Side chains at the interface of a nanobody and a DM2 domain-containing protein

Our starting design is a 125-residue nanobody that sits against a DM2 domain-containing protein from Sphingomonas, using its three CDR loops and part of its framework.

The target: MARTAEKSGKGETAAAEKKTKATAKPAAKATGSARGGITAPVTPSADLAEIVGKADLPRSEVVKKVWEYIKKHDLQDAKDRRQINGDDKLQKIFGKPSVSMFEMNKHLSAHLTAKKD

The starting nanobody: QVQLQESGGGLVQAGGSLRLSCAASGGTYEIEIEGWFRQAPGKEREFVAASAVAGGFTYYADSVRGRFTISRDNAKNTVYLEMNSLKPEDTAVYYCAAIGVLISGSGTGNAKEFWGQGTQVTVSS

Predicted starting complex, target first:
């Protein structure tokens, strides 16, 4: 199987291993350029692009950017941190004032389409 | 199909520690959110901790912040809840939960919710 991740061939150097956030998908052996799956780019809707940008990007990056936005704007409910209280932008994605963090990713799916070449 | 299997529950004295594990098998989904919930007798299920895998963000209920740590071993596809300084009010059935999407999908498919069967944690005073 062909390997992925040839774009950044910079060898190196001090691999500062952060023991907390190493969740990048391993490239072990495997497949070269991935086709399909959650690493393929997706296109955000206009409403979602207000949060994650207009550029096509992998779903994992969409999810990451949405969580960064939630933290930056302190949108977790103070009494029930599972609940995300949408601001004006996120309510357009949720379709309601708040959702649980476990529901949220289901709503994100409605705002993503497969990238076309 | 993903199956979630918890382990590590048991009886412990107040002030003690336990580590819960939740192994995911059946491998067709990429996990985006993973977390722990608990339910004491006669109470509603409540959130304990979660991790957004792709951002490394972790979130904890206020009642456990500073005492519990969620973490993940990607090689084993296992999430842990390390529980320290346990109190009698931590007594509950603890459930592992995850949200995942199909690995072979286009990234636009609906995320699916998975739950474990639960493991009992009992903290005696």
């Amino acid at each position: 199987m062909a390997r992925t991740a040839e774009k950044s061939g910079k060898g190196e150097t001090a691999a500062a291993e952060k023991k907390t956030k190493a969740t990048a998908k391993p490239a072990a052996k495997a497949t070269g350029s991935a086709r399909g799956g959650i690493t393929a780019p997706v296109t955000p809707s206009a409403d979602l692009a207000e949060i994650v940008g207009k550029a096509d990007l992998p779903r994992s990056e969409v999810v990451k950017k949405v969580w960064e936005y939630i933290k930056k704007h302190d949108l977790q409910d103070a009494k029930d941190r599972r609940q995300i209280n949408g601001d004006d932008k996120l309510q357009k994605i949720f379709g309601k004032p708040s959702v649980s963090m476990f529901e949220m990713n289901k709503h994100l799916s409605a705002h993503l389409t497969a990238k076309k070449d | 199909q993903v199956q979630l299997q918890e382990s590590g529950g048991g009886l412990v004295q107040a002030g003690g520690s336990l580590r819960l594990s939740c192994a995911a098998s059946g491998g067709t989904y990429e996990i985006e959110i993973e977390g722990w919930f608990r339910q004491a007798p006669g109470k509603e299920r409540e959130f304990v901790a979660a991790s957004a895998v792709a951002g490394g963000f972790t979130y904890y209920a206020d009642s456990v912040r500073g005492r519990f740590t969620i973490s993940r071993d990607n090689a084993k596809n296992t999430v842990y809840l390390e529980m320290n300084s346990l109190k009698p009010e931590d007594t509950a059935v603890y459930y592992c939960a995850a949200i995942g999407v199909l690995i072979s999908g286009s990234g636009t498919g609906n995320a699916k919710e998975f739950w474990g069967q639960g493991t009992q944690v009992t903290v005696s005073s």

Residues are numbered sequentially along each chain, without an antibody numbering scheme. Plausible as they may look, all the structures and binding effects here are computed, and none has been measured.

The binder's CDR2 lies along the target helix bearing Trp67. Its Ile33, Phe37 and Ile99 gather around the target's Phe102, and its Glu32 forms a salt bridge with the target's Arg59. CDR3 reaches across the target's Ile38 to the strand from Leu112 to Ala114. Each round makes substitutions in the running best, initially this design.

How would you classify predicted binding after Phe57 to Ser: increased, decreased or unchanged? Decreased. This CDR2 ring rests against the target's Trp67, Glu68 and Lys71, whereas the serine variant cannot be placed with confidence. A small polar side chain probably cannot replace that broad nonpolar surface.

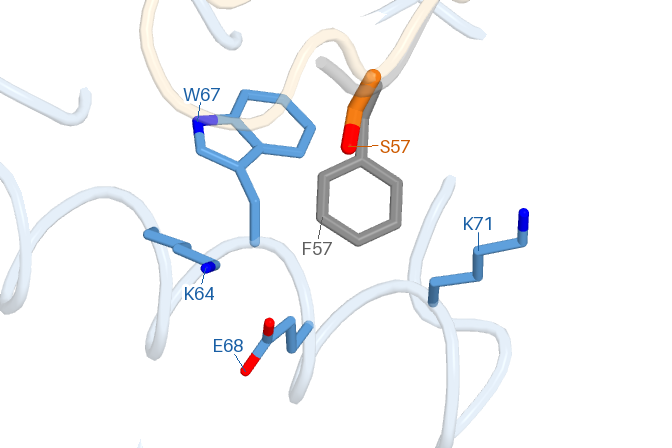
Phe57 to Ser, overlaid on the earlier pose near the target's Trp67, Glu68 and Lys71, with the old side chain gray, the new one orange and target residues blue. Dashes in these pictures mark polar contacts in a single prediction; only those that persist from model to model count as bonds in the text.

Up, down or flat: where does binding go after Tyr59 to Ile with Gly109 to Thr? Flat, by prediction, so the running best stays. In CDR2, position 59 trades the target's Trp67 and Gln76 for its Arg81 and Met101. In CDR3, threonine presses on the target's Ser109, which glycine only grazed. The binder shifts, and its Ile103 reaches the target's Arg59, but CDR3 loses backbone hydrogen bonds to the target's Gly37 and Arg59. Gains and losses may cancel.

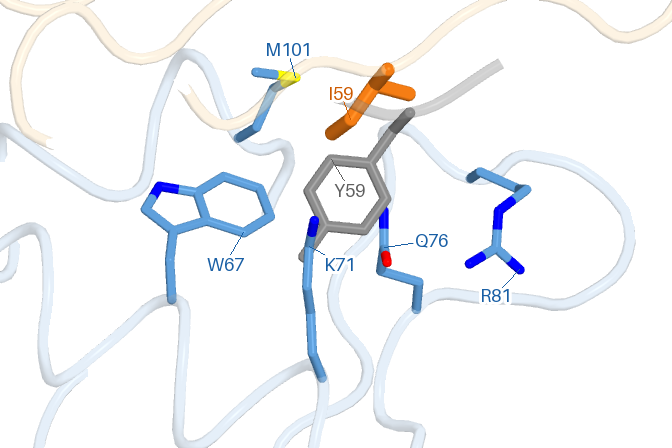
Tyr59 to Ile, with the target's Trp67, Gln76, Arg81 and Met101.

Would Gly35 to Leu with Gly55 to Tyr make this a better binder or a worse one? Worse, in the prediction. Gly35 in CDR1 only brushes the target's Phe102, and Gly55 in CDR2 its Lys64. With both enlarged, no reliable pose emerges. Crowding is plausible, but we cannot say at which site.

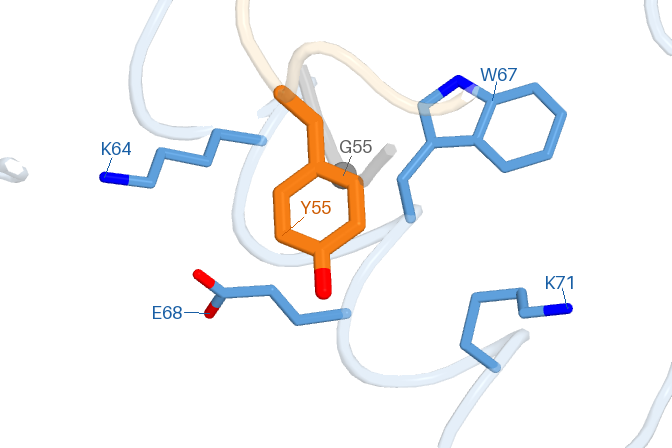
Gly55 to Tyr, with the target's Lys64, Trp67, Glu68 and Lys71.

What does Gly55 to Val do to binding? It is predicted to strengthen it greatly, and this becomes the running best. Where glycine offered almost nothing, valine packs against the target's Lys64 and Trp67. Its compact, nonpolar side chain seems well suited to the lysine's hydrocarbon stem and the tryptophan ring. As the pose adjusts, the binder's Phe57 leaves the target's Glu68, and its Gly105 switches backbone partners from the target's Gly37 to Ile38.

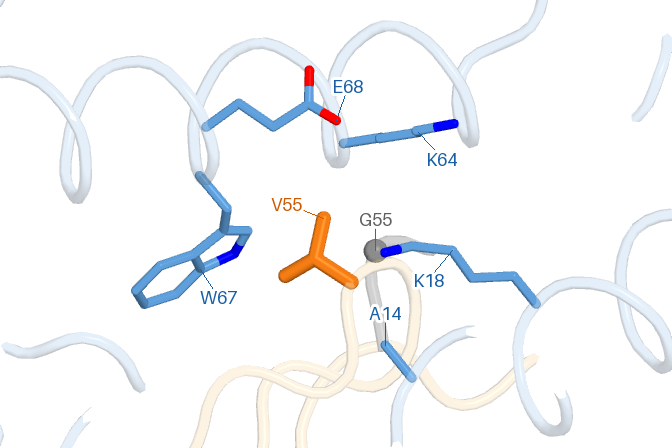
Gly55 to Val, with the target's Lys64, Trp67 and Glu68.

Is binding increased, decreased or unchanged by Val101 to Met with Gly109 to Arg? Sharply decreased, as modelled. In CDR3, Val101 lies against the target's Ile38 and Arg59, while Gly109 now makes backbone hydrogen bonds to the target's Arg59 and Ser109. The variant has no dependable pose. Extra bulk, or a positive charge beside the target's arginine, could be responsible, but the substitutions cannot be separated.

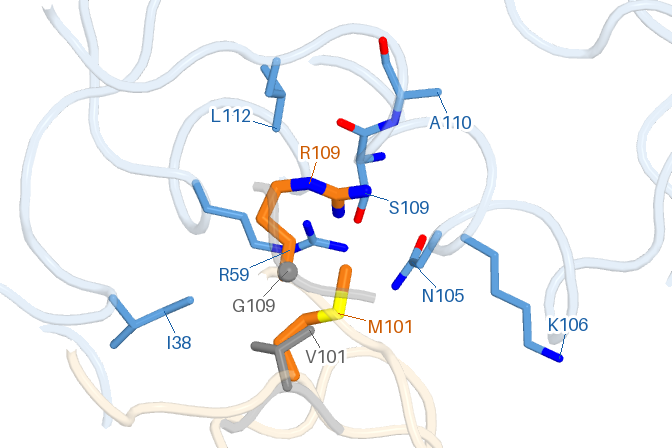
Val101 to Met and Gly109 to Arg, overlaid on the earlier pose near the target's Ile38, Arg59 and Ser109.

After Glu113 to Ile, is binding up, down or flat? Down, the prediction says. This CDR3 glutamate paired with the target's Lys106 at the start, but has no stable contact in the running best, and neither does isoleucine. The binder moves, and its Ile103 and Gly105 lose backbone hydrogen bonds to the target's Ile38, so the effect may be indirect.

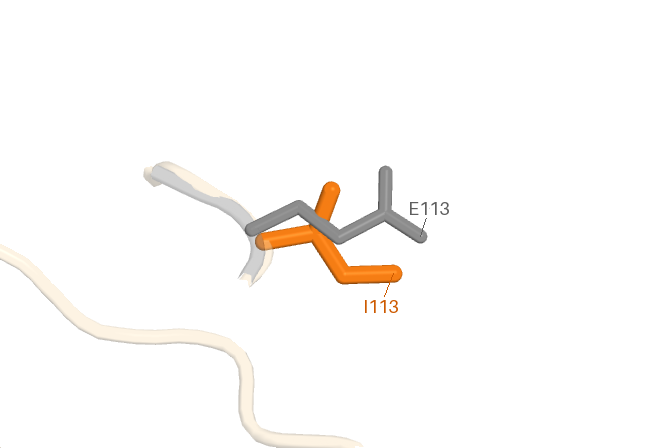
Glu113 to Ile, with the old binder overlaid on the new pose and no target residue near enough to draw.

Would the nanobody bind better or worse with Gly105 to Ser? Neither, as computed, and we keep glycine. Both residues make the same CDR3 backbone hydrogen bond to the target's Ile38. That bond needs no particular side chain, which probably explains the tolerance.

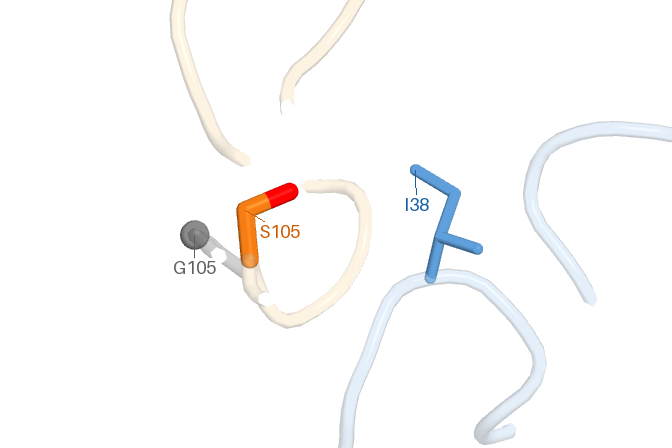
Gly105 to Ser, with the target's Ile38.

What happens to binding with Thr108 to Arg? It is predicted to weaken greatly. This CDR3 threonine nestles against the target's strand at Leu112 and Thr113, and arginine leaves the placement uncertain. A long, charged side chain probably fits poorly where a short, branched one sat.

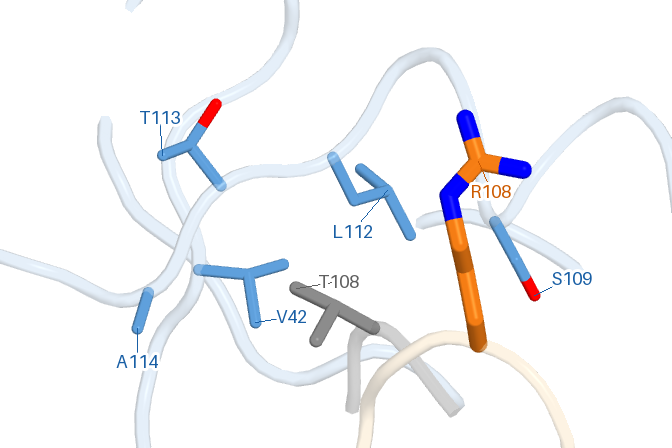
Thr108 to Arg, overlaid on the earlier pose near the target's Val42, Leu112, Thr113 and Ala114.

How should we classify binding after Glu30 to Asn with Ile99 to Val? Increased, by prediction, and both enter the running best. Position 30 in CDR1 sheds a charge but has no consistent contact before or after in this comparison. Position 99 in CDR3 stays against the target's Phe102 with one carbon fewer, while the binder's Phe47 loses touch with that ring. The contacts do not explain the gain, and neither substitution can claim it alone.

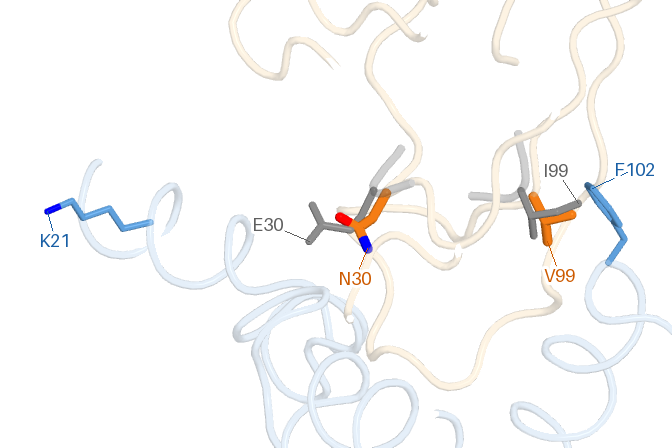
Glu30 to Asn and Ile99 to Val, with the target's Lys21 and Phe102.

Up, down or flat for Ala52 to Ile with Glu113 to Ile? Up, in the model, and the pair is carried forward. Position 52 in CDR2 still meets the target's Trp67, now with a larger nonpolar side chain, while position 113 only skims the target's Phe102 either way. The binder resettles: Phe47 regains the target's Phe102, Ala54 reaches its Val63, and Tyr59 hydrogen-bonds to its Gln76. The binder's Ile33 and Ala50 leave the target's Met101, and Ile33 also leaves Trp67. Since Glu113 to Ile alone fared worse, Ile52 is the likelier contributor, though that earlier round used a different background.

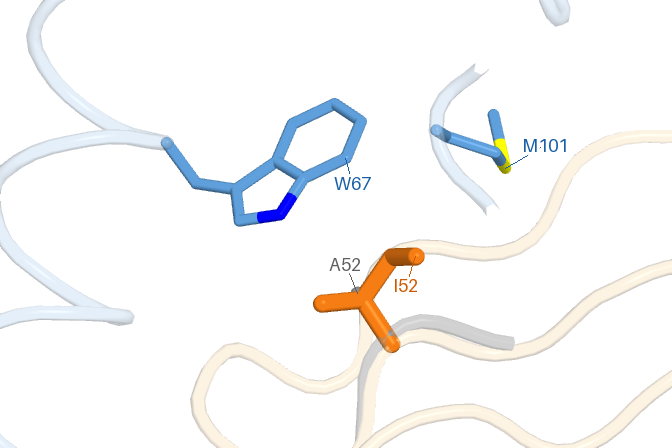
Ala52 to Ile, with the old binder overlaid on the new pose near the target's Trp67 and Met101.

Suppose we combine Tyr59 to Thr with Gly109 to Val: would the nanobody hold its target more tightly or less? Far less tightly, as predicted. Tyrosine spans the target's Trp67, Gln76 and Met101 and hydrogen-bonds to Gln76, while the shorter threonine keeps only Met101. Valine replaces glycine's backbone hydrogen bond to the target's Ser109 with simple packing, and the binder adopts a different pose. Either substitution could be costly.

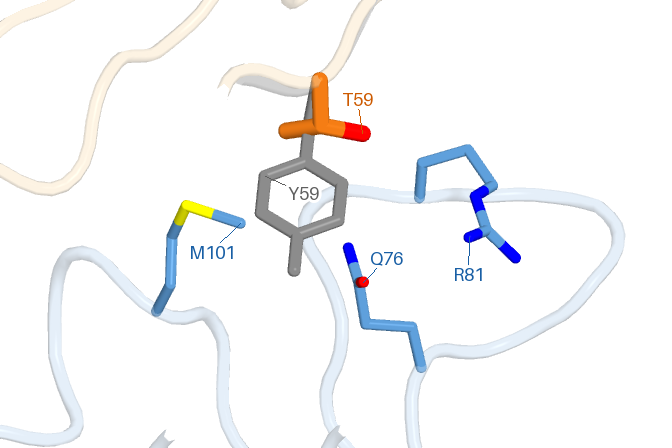
Tyr59 to Thr, with the old binder overlaid on the new pose near the target's Gln76, Arg81 and Met101.

What do Leu102 to Arg and Asn110 to Ile do to binding? They are expected to weaken it. Both CDR3 positions are peripheral: 102 loses a glancing contact with the target's Ile38, and 110 stays just within reach of its Ser109. Yet the pose shifts. The binder's Gly107 swaps its backbone hydrogen bond from the target's Arg59 to Ala114, and its Thr108 leaves the target's Leu112 and Thr113. The substitutions may act through the loop's shape.

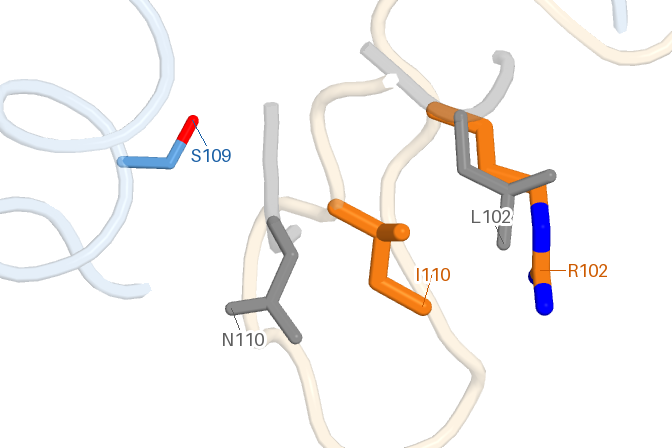
Leu102 to Arg and Asn110 to Ile, with the target's Ser109.

Does Val101 to Ala leave binding increased, decreased or unchanged? Essentially unchanged in the prediction, and valine stays. Alanine keeps the target's Arg59 but no longer reaches its Ile38. The binder's Gly107 also loses its bond to Arg59, and its Thr108 comes off the target's strand, so these contacts appear dispensable here.

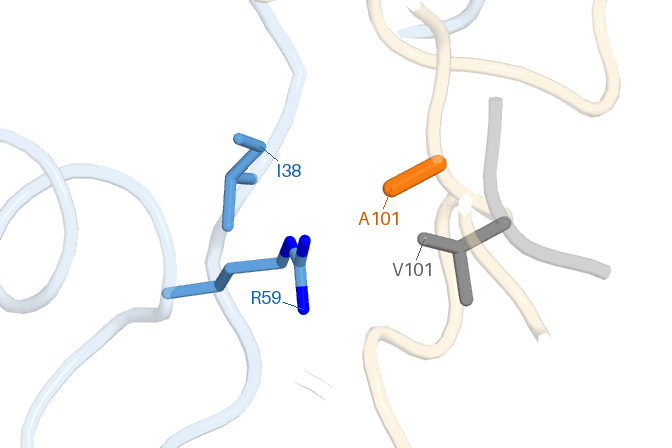
Val101 to Ala, with the target's Ile38 and Arg59.

With Leu102 to Arg and Gly109 to Val, does binding go up, go down or stay flat? It goes far down, as computed. Arginine again finds no lasting partner. Valine touches the target's Arg59, Ser109 and Leu112, but in a different pose and without glycine's hydrogen bond to Ser109. Touching more of the target need not mean fitting it better.

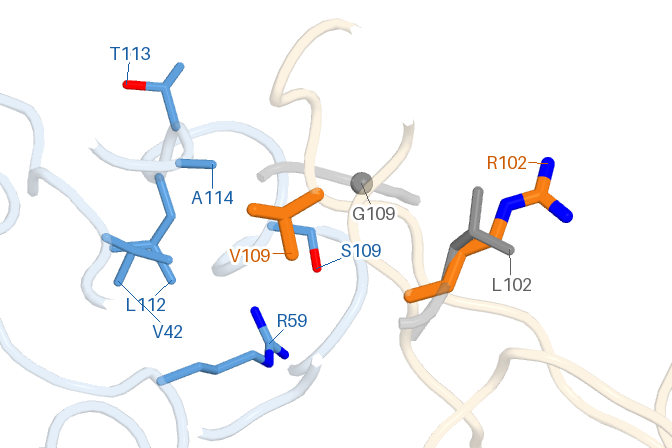
Leu102 to Arg and Gly109 to Val, with the old binder overlaid on the new pose near the target's Arg59, Ser109 and Leu112.

Better or worse: how would the binder fare with Ala54 to Leu and Tyr59 to Ile? Worse, according to the model. In CDR2, position 54 keeps the target's Val63 but exchanges its Lys64 for Ser60. Isoleucine at 59 touches the target's Arg81 and Met101, giving up Trp67 and the hydrogen bond to Gln76, while the binder's Ile33 and Ala50 return to Met101. Losing tyrosine's ring and hydroxyl may matter more now that it makes that bond, but leucine could equally be responsible.

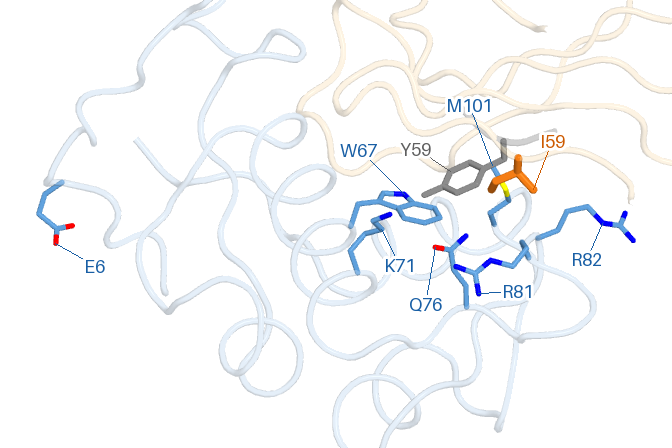
Tyr59 to Ile, with the target's Trp67, Gln76, Arg81 and Met101.

What does Gly109 to Val do on its own? It greatly weakens predicted binding, enough to account for the earlier pairs containing it. Packing again replaces the backbone hydrogen bond to the target's Ser109, and the binder's Gly107 and Thr108 lose their hold on the target's Arg59 and strand. Val101 to Ala tolerated those neighboring losses, which points toward the Ser109 bond or glycine's backbone freedom. Similarly shaped threonine was tolerated in an earlier pair, before that bond appeared, so the need for glycine may depend on the pose.

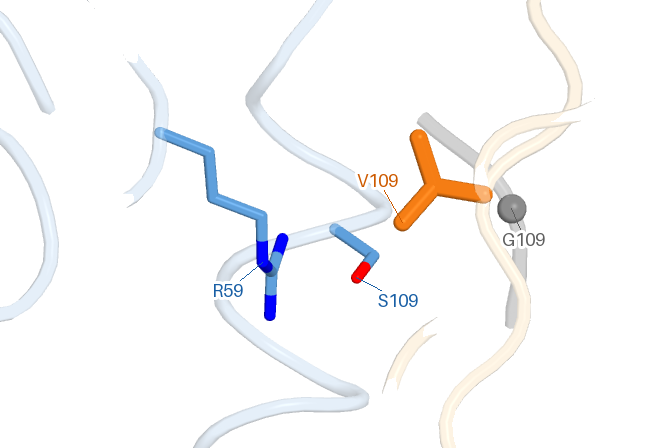
Gly109 to Val, with the target's Arg59 and Ser109.

Would you class binding after Ile33 to Ala with Ala50 to Asn as increased, decreased or unchanged? Greatly decreased, by prediction. Ile33 in CDR1 and Ala50 in CDR2 both lie against the target's Phe102. Alanine at 33 scarcely reaches it, polar asparagine at 50 meets the target's Met101 instead, and the binder's Phe47 also loses the ring. Together, the substitutions seem to dismantle the nonpolar pocket around it.

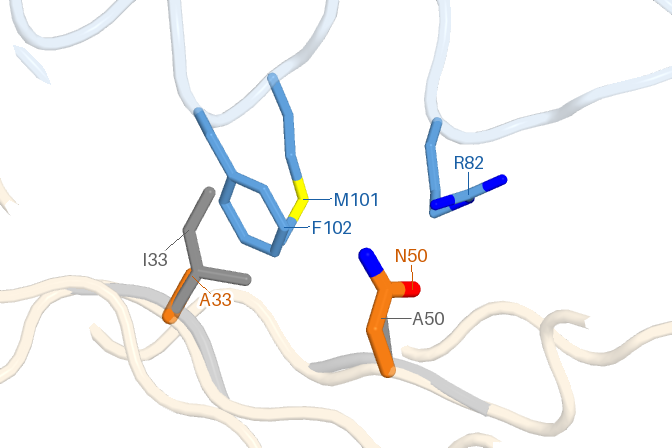
Ile33 to Ala and Ala50 to Asn, with the old binder overlaid on the new pose near the target's Arg82, Met101 and Phe102.

The best design overall carries Glu30 to Asn, Ala52 to Ile, Gly55 to Val, Ile99 to Val and Glu113 to Ile. It is predicted to bind far better than the start, with a confidently modelled interface.

Its sequence: QVQLQESGGGLVQAGGSLRLSCAASGGTYNIEIEGWFRQAPGKEREFVAASIVAVGFTYYADSVRGRFTISRDNAKNTVYLEMNSLKPEDTAVYYCAAVGVLISGSGTGNAKIFWGQGTQVTVSS

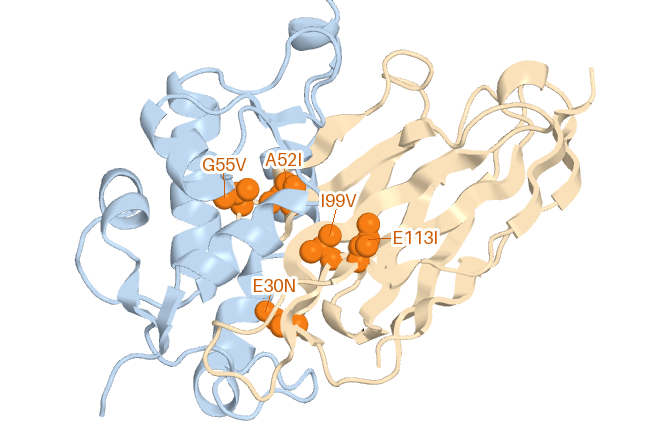
The whole final complex, with the target pale blue, the binder pale orange and side chains that differ from the start as orange spheres.

So what does this target want? The predictions favor nonpolar cover over its Lys64 and Trp67, most clearly from the binder's Val55 and Phe57, and probably from Ile52 and from Tyr59, whose hydroxyl can reach the target's Gln76. They favor a nonpolar pocket for the target's Phe102, built from the binder's Ile33, Phe37, Phe47, Ala50 and Val99. The binder's Glu32 still pairs with the target's Arg59, though it was never varied.

In CDR3, the predictions favor small residues: a short side chain at 108 against the target's strand, and glycine at 109 bonding to the target's Ser109, with room for alanine at 101 and serine at 105. They argue against serine at 57, arginine at 108, valine at 109, and shrinking 33 while making 50 polar. Even positions with little contact deserve care, since substitutions there can move the whole modelled pose.